Mutations in a minibinder against a Pedobacter HTH LytTR-type protein

The target was an HTH LytTR-type domain-containing protein from Pedobacter, possibly a single domain of it.

Target sequence: MQKIILNNELTLSFEPLGKRVRLVVSTTANELVCRKETIKNLTSFLKLEENHLFKGRLQLNKHGDIIELNIQNKPTALISSKDFEQILNNLQ

Starting minibinder sequence: MNPIERAQHAVAAGWRRAVRGVRETVAADPGLTPEEKRELRIQLQEKLLIYFRRQYNRVNMLGALIAPLQAVARGTATEEDLEALRRAQ

Co-folded model of the target and the binder:
């Protein structure tokens, strides 16, 4: 399973689902939020210098090479756009 | 909005301003080629990511410590509470 450690509490997991990926934010014990999206749309999200993906309890905000995860309207974690893209490439 | 959420939003506003500032300052430099501008922007944004990732983590950790600290103060702390506090150091 492809994962990015967000902080000491949370992990972002990429679960393959055919042409889609289930993006899951979880603690050690519990799934908090998830969103499903095609690999194509996730790749397209990464191509713009500034972009936004999803509405609701999990949102991704991209500015340059940095992506912010907004969870339940809280700016929760920052990750590398490069790490995100590398995982998407590994899923194809 | 509670104080931890306010701090989270303040840190978020800070990194977005910093990323924009790097982009604009590098783009305006007449002494750099387009490739040099791209390379410099990437390097500076990596440093910003490292710095602001720490700030997000610090704010989140403070929020997660409230309950364990209350348990210690009340004399009801479990081993799990003490482990959480030790890990935060």

All the structures and binding outcomes here were predicted by computer, and none was measured.

1. With W15Q+N60H, predicted affinity fell sharply. In the starting binder, W15 on helix 1 lay against target H63, I66, E68 and L78, while N60 on helix 2 hydrogen-bonded to the backbone of target T76. The mutant could not be placed reliably. Losing hydrophobic cover at position 15 was a plausible cause, though the two mutations were not separated.

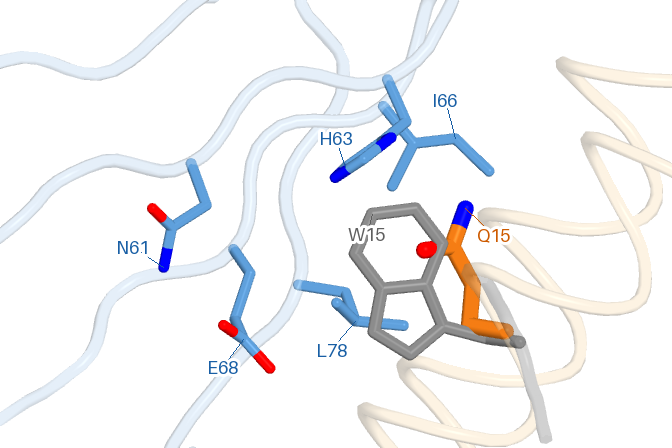
W15Q overlaid on the starting pose near target H63, I66, E68 and L78, with the old side chain gray, the new one orange and target residues blue. Each close-up shows one of several predicted models, with close polar atoms joined by dashes; only those that persist from model to model count as bonds in the text.

2. Carrying R23G+R41F, the binder was predicted to bind much less strongly. R23 on helix 1 had formed a salt bridge with target E50, and R41 on helix 2 had only grazed target E49. No dependable arrangement of the complex emerged. Glycine removed the charge pair and may also have loosened the helix, but R41F could have shared the blame.

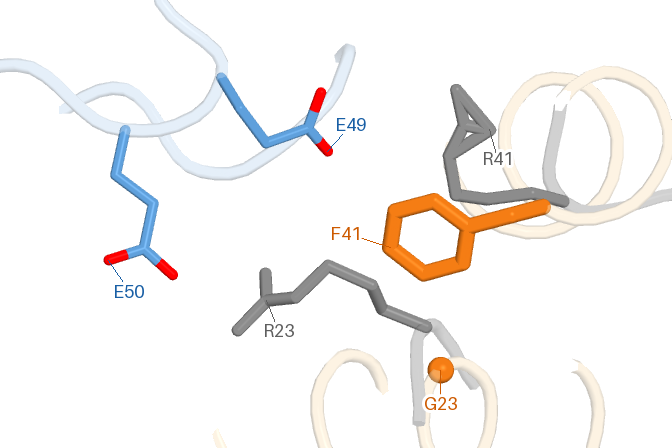
R23G+R41F overlaid on the starting pose, beside target E49 and E50.

3. For Y56L+A64R, computed binding held about steady. On helix 2, leucine kept the tyrosine's packing against target P75, T76 and A77, but gave up its contact with L78 and its hydrogen bond to E68. The new arginine formed a salt bridge with target E9, so gains may have offset losses. The starting design remained the parent sequence, the best so far and the basis for the next mutant.

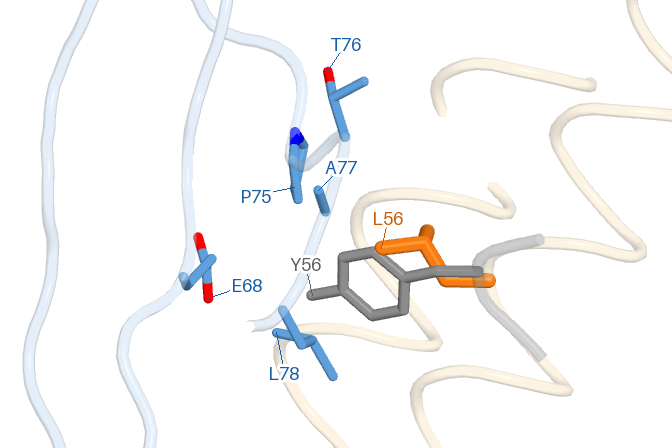
Y56L beside target E68 and the stretch from P75 to L78.

4. Given W15M, the mutant was expected to surpass the parent sequence by a wide margin. Tryptophan had spread over target H63, I66, E68 and L78, whereas methionine rested on L78 alone. The contacts did not explain the gain, although a slimmer, flexible hydrophobic side chain may have let helix 1 settle more comfortably on the target's strands. This mutant became the parent sequence.

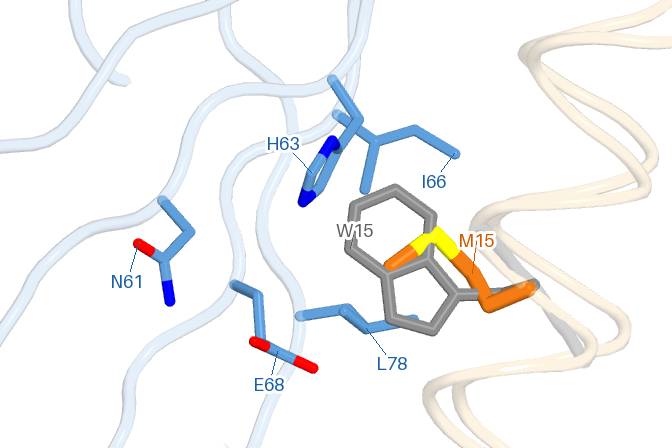
W15M among target N61, H63, I66, E68 and L78.

5. Y56R pushed modelled binding steeply downward. The binder's tyrosine had lain along target P75 to L78 and hydrogen-bonded to target E68, and with arginine there was no trustworthy placement. Arginine might seem a natural partner for that glutamate, but this stretch of strand apparently preferred an uncharged side chain with a broad nonpolar surface.

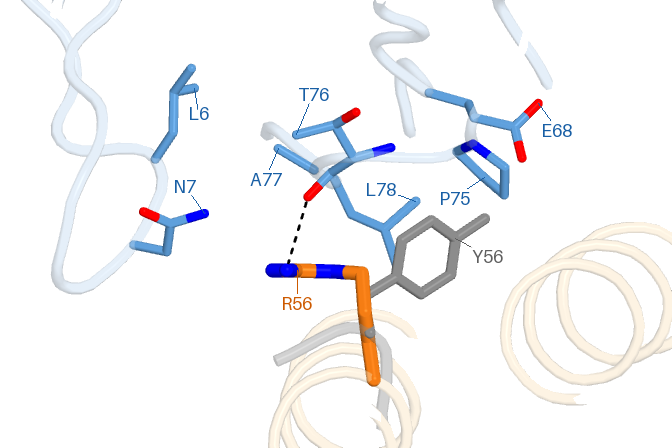
Y56R with target E68, P75, T76, A77 and L78.

6. The prediction for R87M placed it about level with the parent sequence. Position 87 sat on binder helix 3, where neither arginine nor methionine made lasting contact with the target. Removing a charge there presumably left the interface alone, and the mutation was not kept.

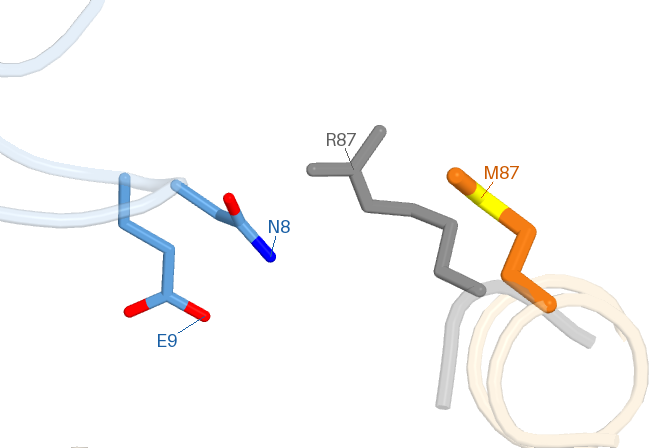
R87M shown with target N8 and E9.

7. With R53K, predicted affinity stayed roughly where it was. R53 on helix 2 had hydrogen-bonded to the backbone of target I5, L6 and L78. Lysine retained only the packing against L78, and a salt bridge between binder R41 and target D65 also disappeared. These polar links seemed to contribute less than their appearance suggested. The parent sequence kept its arginine.

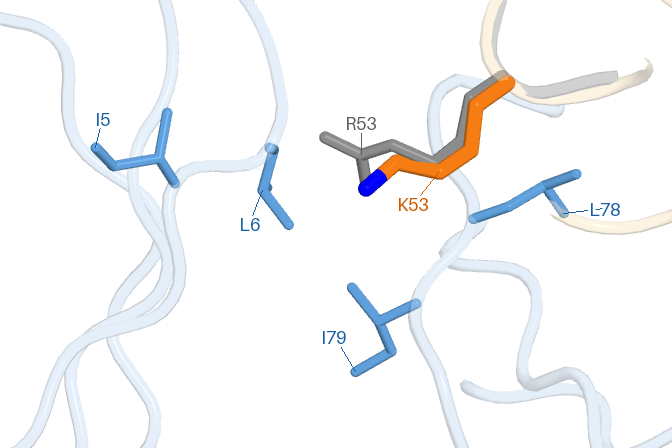
R53K beside target I5, L6, L78 and I79.

8. Once mutated by E5Q+M15H, the binder was expected to hold the target far less strongly. On helix 1, E5 had touched target K74 and M15 had rested on target L78, but the mutant's position was uncertain. As in the first mutant, a polar residue at 15 accompanied a large loss, suggesting a need for hydrophobic character, though E5Q could have contributed.

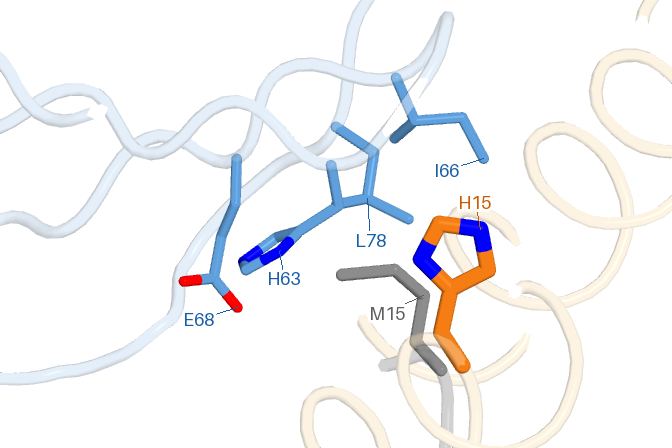
M15H overlaid on the parent's pose, near target H63, I66, E68 and L78.

9. For Q8H+L48I, computed binding was higher. Histidine on helix 1 preserved the glutamine's packing against target K74 and P75 and added a hydrogen bond to the P75 backbone. On helix 2, isoleucine settled against target I66, which leucine had scarcely reached. Either could have outweighed the contacts lost elsewhere, such as that of binder E5 with target K74. Both mutations entered the parent sequence.

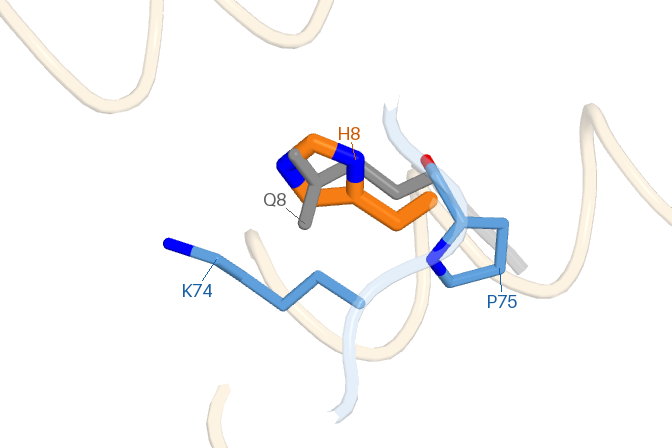
Q8H next to target K74 and P75.

10. Given L49R+N60S, the mutant was predicted to fall far short of the parent sequence. L49 on helix 2 had nestled among target I66, L78, I79 and S80, and binder N60 had bonded to the backbone of target T76. No convincing bound structure resulted. Forcing a charge into that largely hydrophobic patch was a likely problem, although the shorter serine might also have mattered.

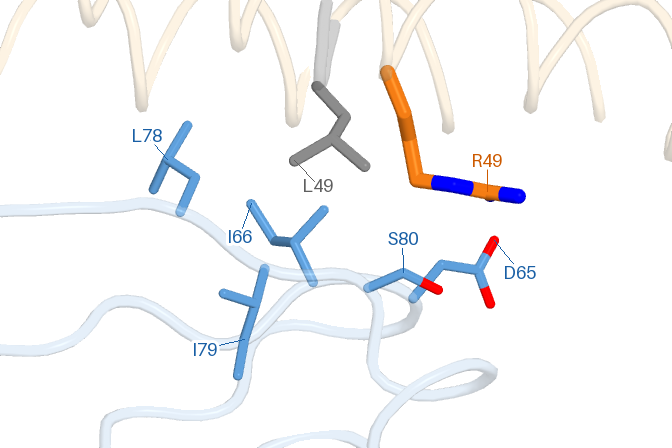
L49R among target D65, I66, L78, I79 and S80.

11. I48M+Y56G drove predicted binding a long way down. Binder I48 had leaned on target I66, while Y56 had covered target E68 and P75 to L78. The mutant had no well-defined docking position. Glycine offers no side chain for packing and tends to destabilize helices, which made it the likelier culprit, without clearing I48M.

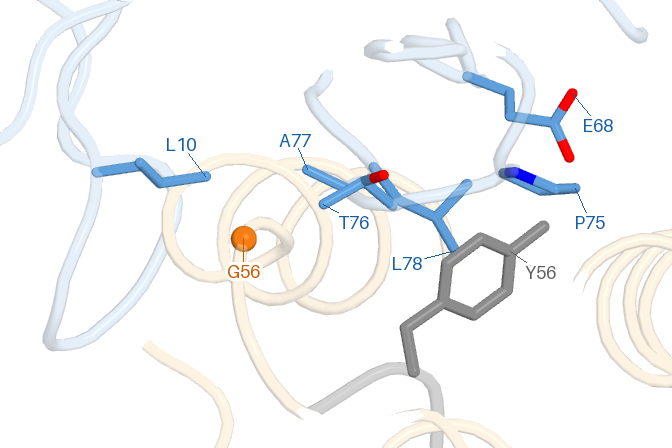
Y56G overlaid on the parent's pose, with target E68 and P75 to L78.

12. Modelling placed A12I+N60M far below the parent sequence. The small A12 on helix 1 had fitted against target P75, whereas isoleucine met target E68 instead, and binder H8 lost its hydrogen bond to P75. Methionine at 60 gave up the bond to the target T76 backbone and merely brushed N7 and T76. Extra bulk at 12 may have displaced helix 1, though neither mutation was tested alone.

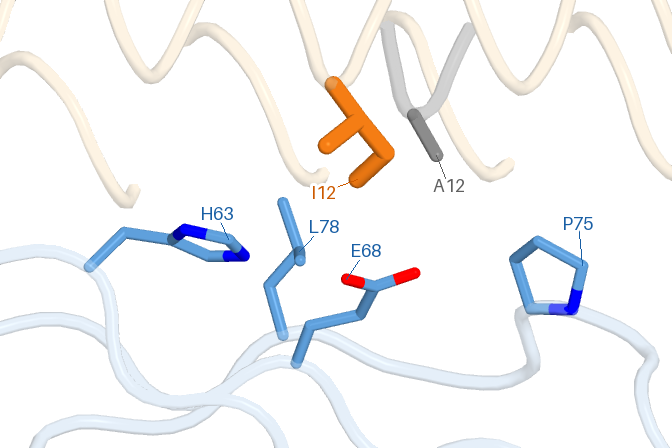
A12I near target H63, E68, P75 and L78.

13. With M15R+Q45N, the expected affinity dropped heavily. Binder M15 had contacted target L78, and Q45 on helix 2 had hydrogen-bonded to the backbone of target D65. The new complex was too uncertain for its contacts to be read. A charge beside the target's leucine, an amide too short to reach the loop, or both could have been responsible.

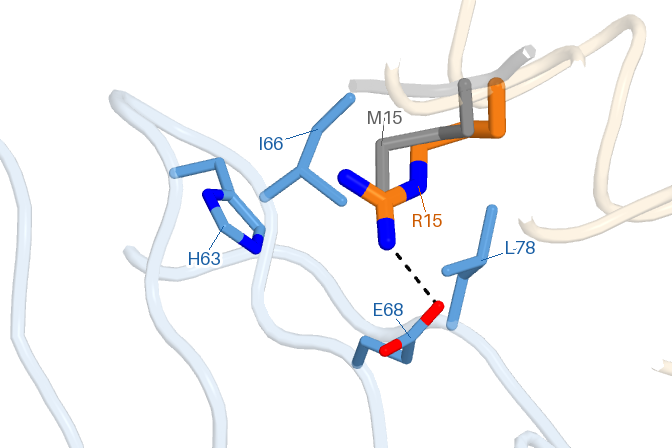
M15R with target H63, I66, E68 and L78.

14. Carrying I42H+P68R, the binder was predicted to bind more strongly. Isoleucine on helix 2 had hardly met target D65, but histidine hydrogen-bonded to this acidic loop residue. Binder M15 also gained contact with target I66, and R53 with the backbone of target I5. Binder position 68 made no persistent contact before or after, although replacing proline may have steadied helix 2. The credit could not be divided, and both mutations joined the parent sequence.

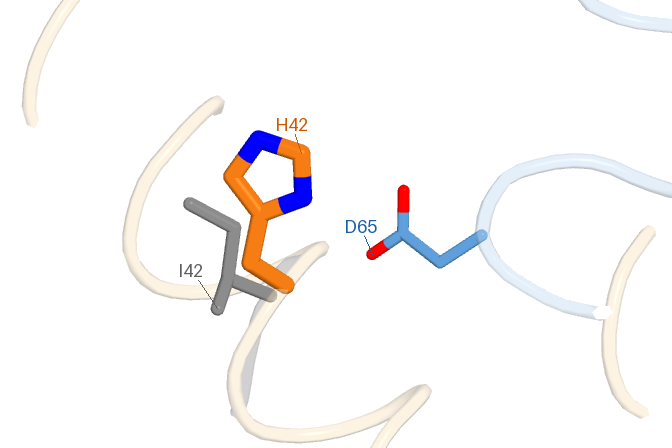
I42H beside target D65.

15. For I48L+N60F, modelled binding was essentially unchanged. Phenylalanine traded the asparagine's backbone hydrogen bond for packing against target N7, E9, L10 and T76. Meanwhile, leucine at 48 drew back from target I66, and binder M15 lost touch with it. The new packing may have balanced these losses, which suggested that the bond from N60 was replaceable. Neither mutation was retained.

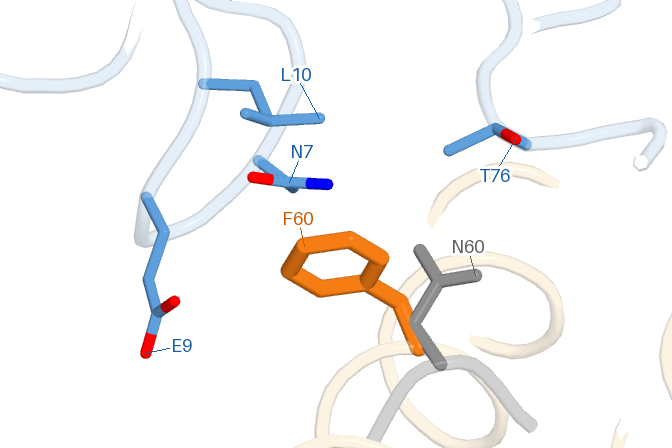
N60F among target N7, E9, L10 and T76.

16. Given H9Y+R53Q, the mutant was expected roughly to equal the parent sequence. Tyrosine on helix 1 stayed against target P75 and added a hydrogen bond to the backbone of target N73. Glutamine kept the arginine's bond to the target L78 backbone but lost those to I5 and L6. As with R53K, position 53 appeared tolerant of another long polar residue. The parent sequence stayed as it was.

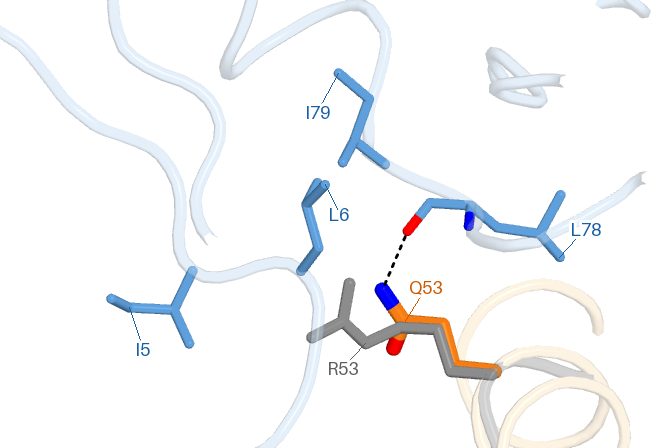
R53Q beside target I5, L6, L78 and I79.

17. M15I+L49E sent computed binding sharply downward. Isoleucine at 15 still reached target I66 and L78, as methionine had. Glutamate at 49 gained a hydrogen bond to the backbone of target S80 but abandoned L78 and I79, and binder N60 lost its bond to target T76. Both charges tried at 49 had now accompanied large losses, pointing to a hydrophobic requirement, although each came with a second mutation.

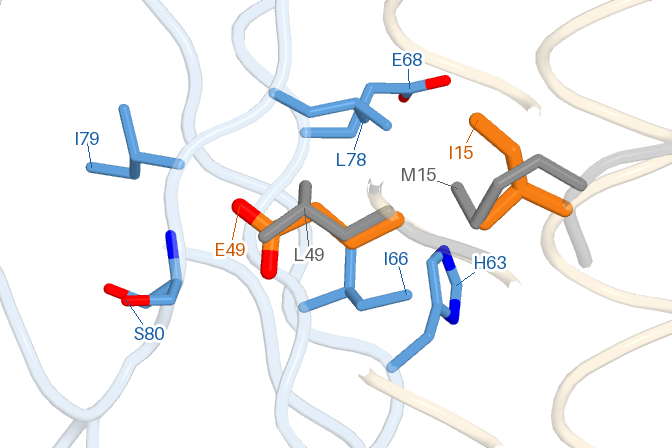
M15I+L49E with target H63, I66, E68, L78, I79 and S80.

18. The prediction for F52N put it far below the parent sequence. Both residues at this helix 2 position only skimmed target L78, so direct contact did not explain the drop. Binder R53 lost its bonds to the backbone of target I5 and L6, but earlier mutants had tolerated that. The phenylalanine may instead have supported the packing of the binder's own helices.

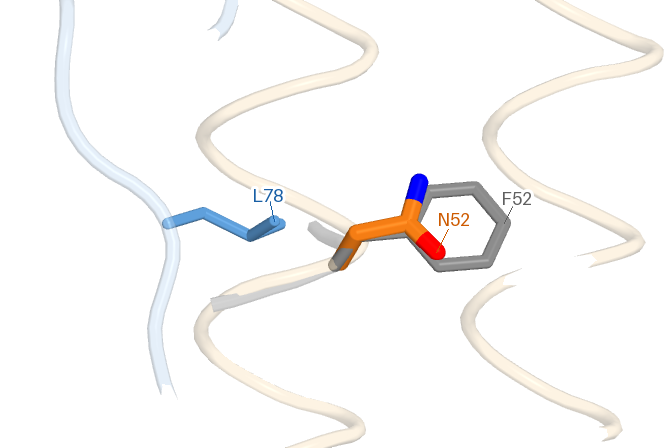
F52N near target L78.

The best design overall was mutant 14, which carried Q8H+W15M+I42H+L48I+P68R relative to the start. It was predicted to bind far better than the starting design, and its interface was modelled with confidence.

Final sequence: MNPIERAHHAVAAGMRRAVRGVRETVAADPGLTPEEKRELRHQLQEKILIYFRRQYNRVNMLGALIARLQAVARGTATEEDLEALRRAQ

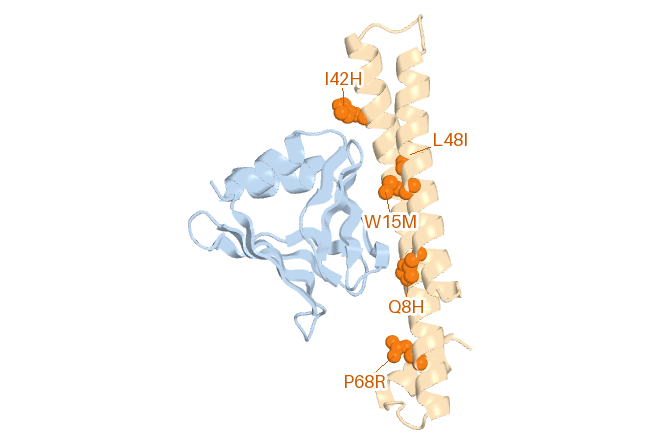
The whole final complex, with the target pale blue, the binder pale orange and the side chains that differ from the start as orange spheres.

Taken together, the predictions favored a binder that laid two helices across the target's strands and covered target I66 and L78 with hydrophobic side chains. Methionine at binder position 15 was the only improvement isolated by a single mutation, and I48 and L49 shared that patch with it. Binder Y56 lay along target P75 to L78 and bonded to E68, with leucine tolerated there in the company of A64R. Phenylalanine was favored over asparagine at binder position 52, despite its slight contact.

Around this center, the preferred design had a small A12 against target P75 and polar side chains at the edges: binder H8 for the backbone of target P75, H42 and Q45 for target D65, and R23 for target E50. The evidence for these came from paired mutations. Binder position 53 accepted other long polar residues, and position 60 accepted phenylalanine alongside I48L, although histidine, serine and methionine there all appeared in much poorer pairs. The predictions argued against polar or charged residues at 15, either charge at 49, arginine or glycine at 56 and, more tentatively, bulk at 12 or glycine at 23.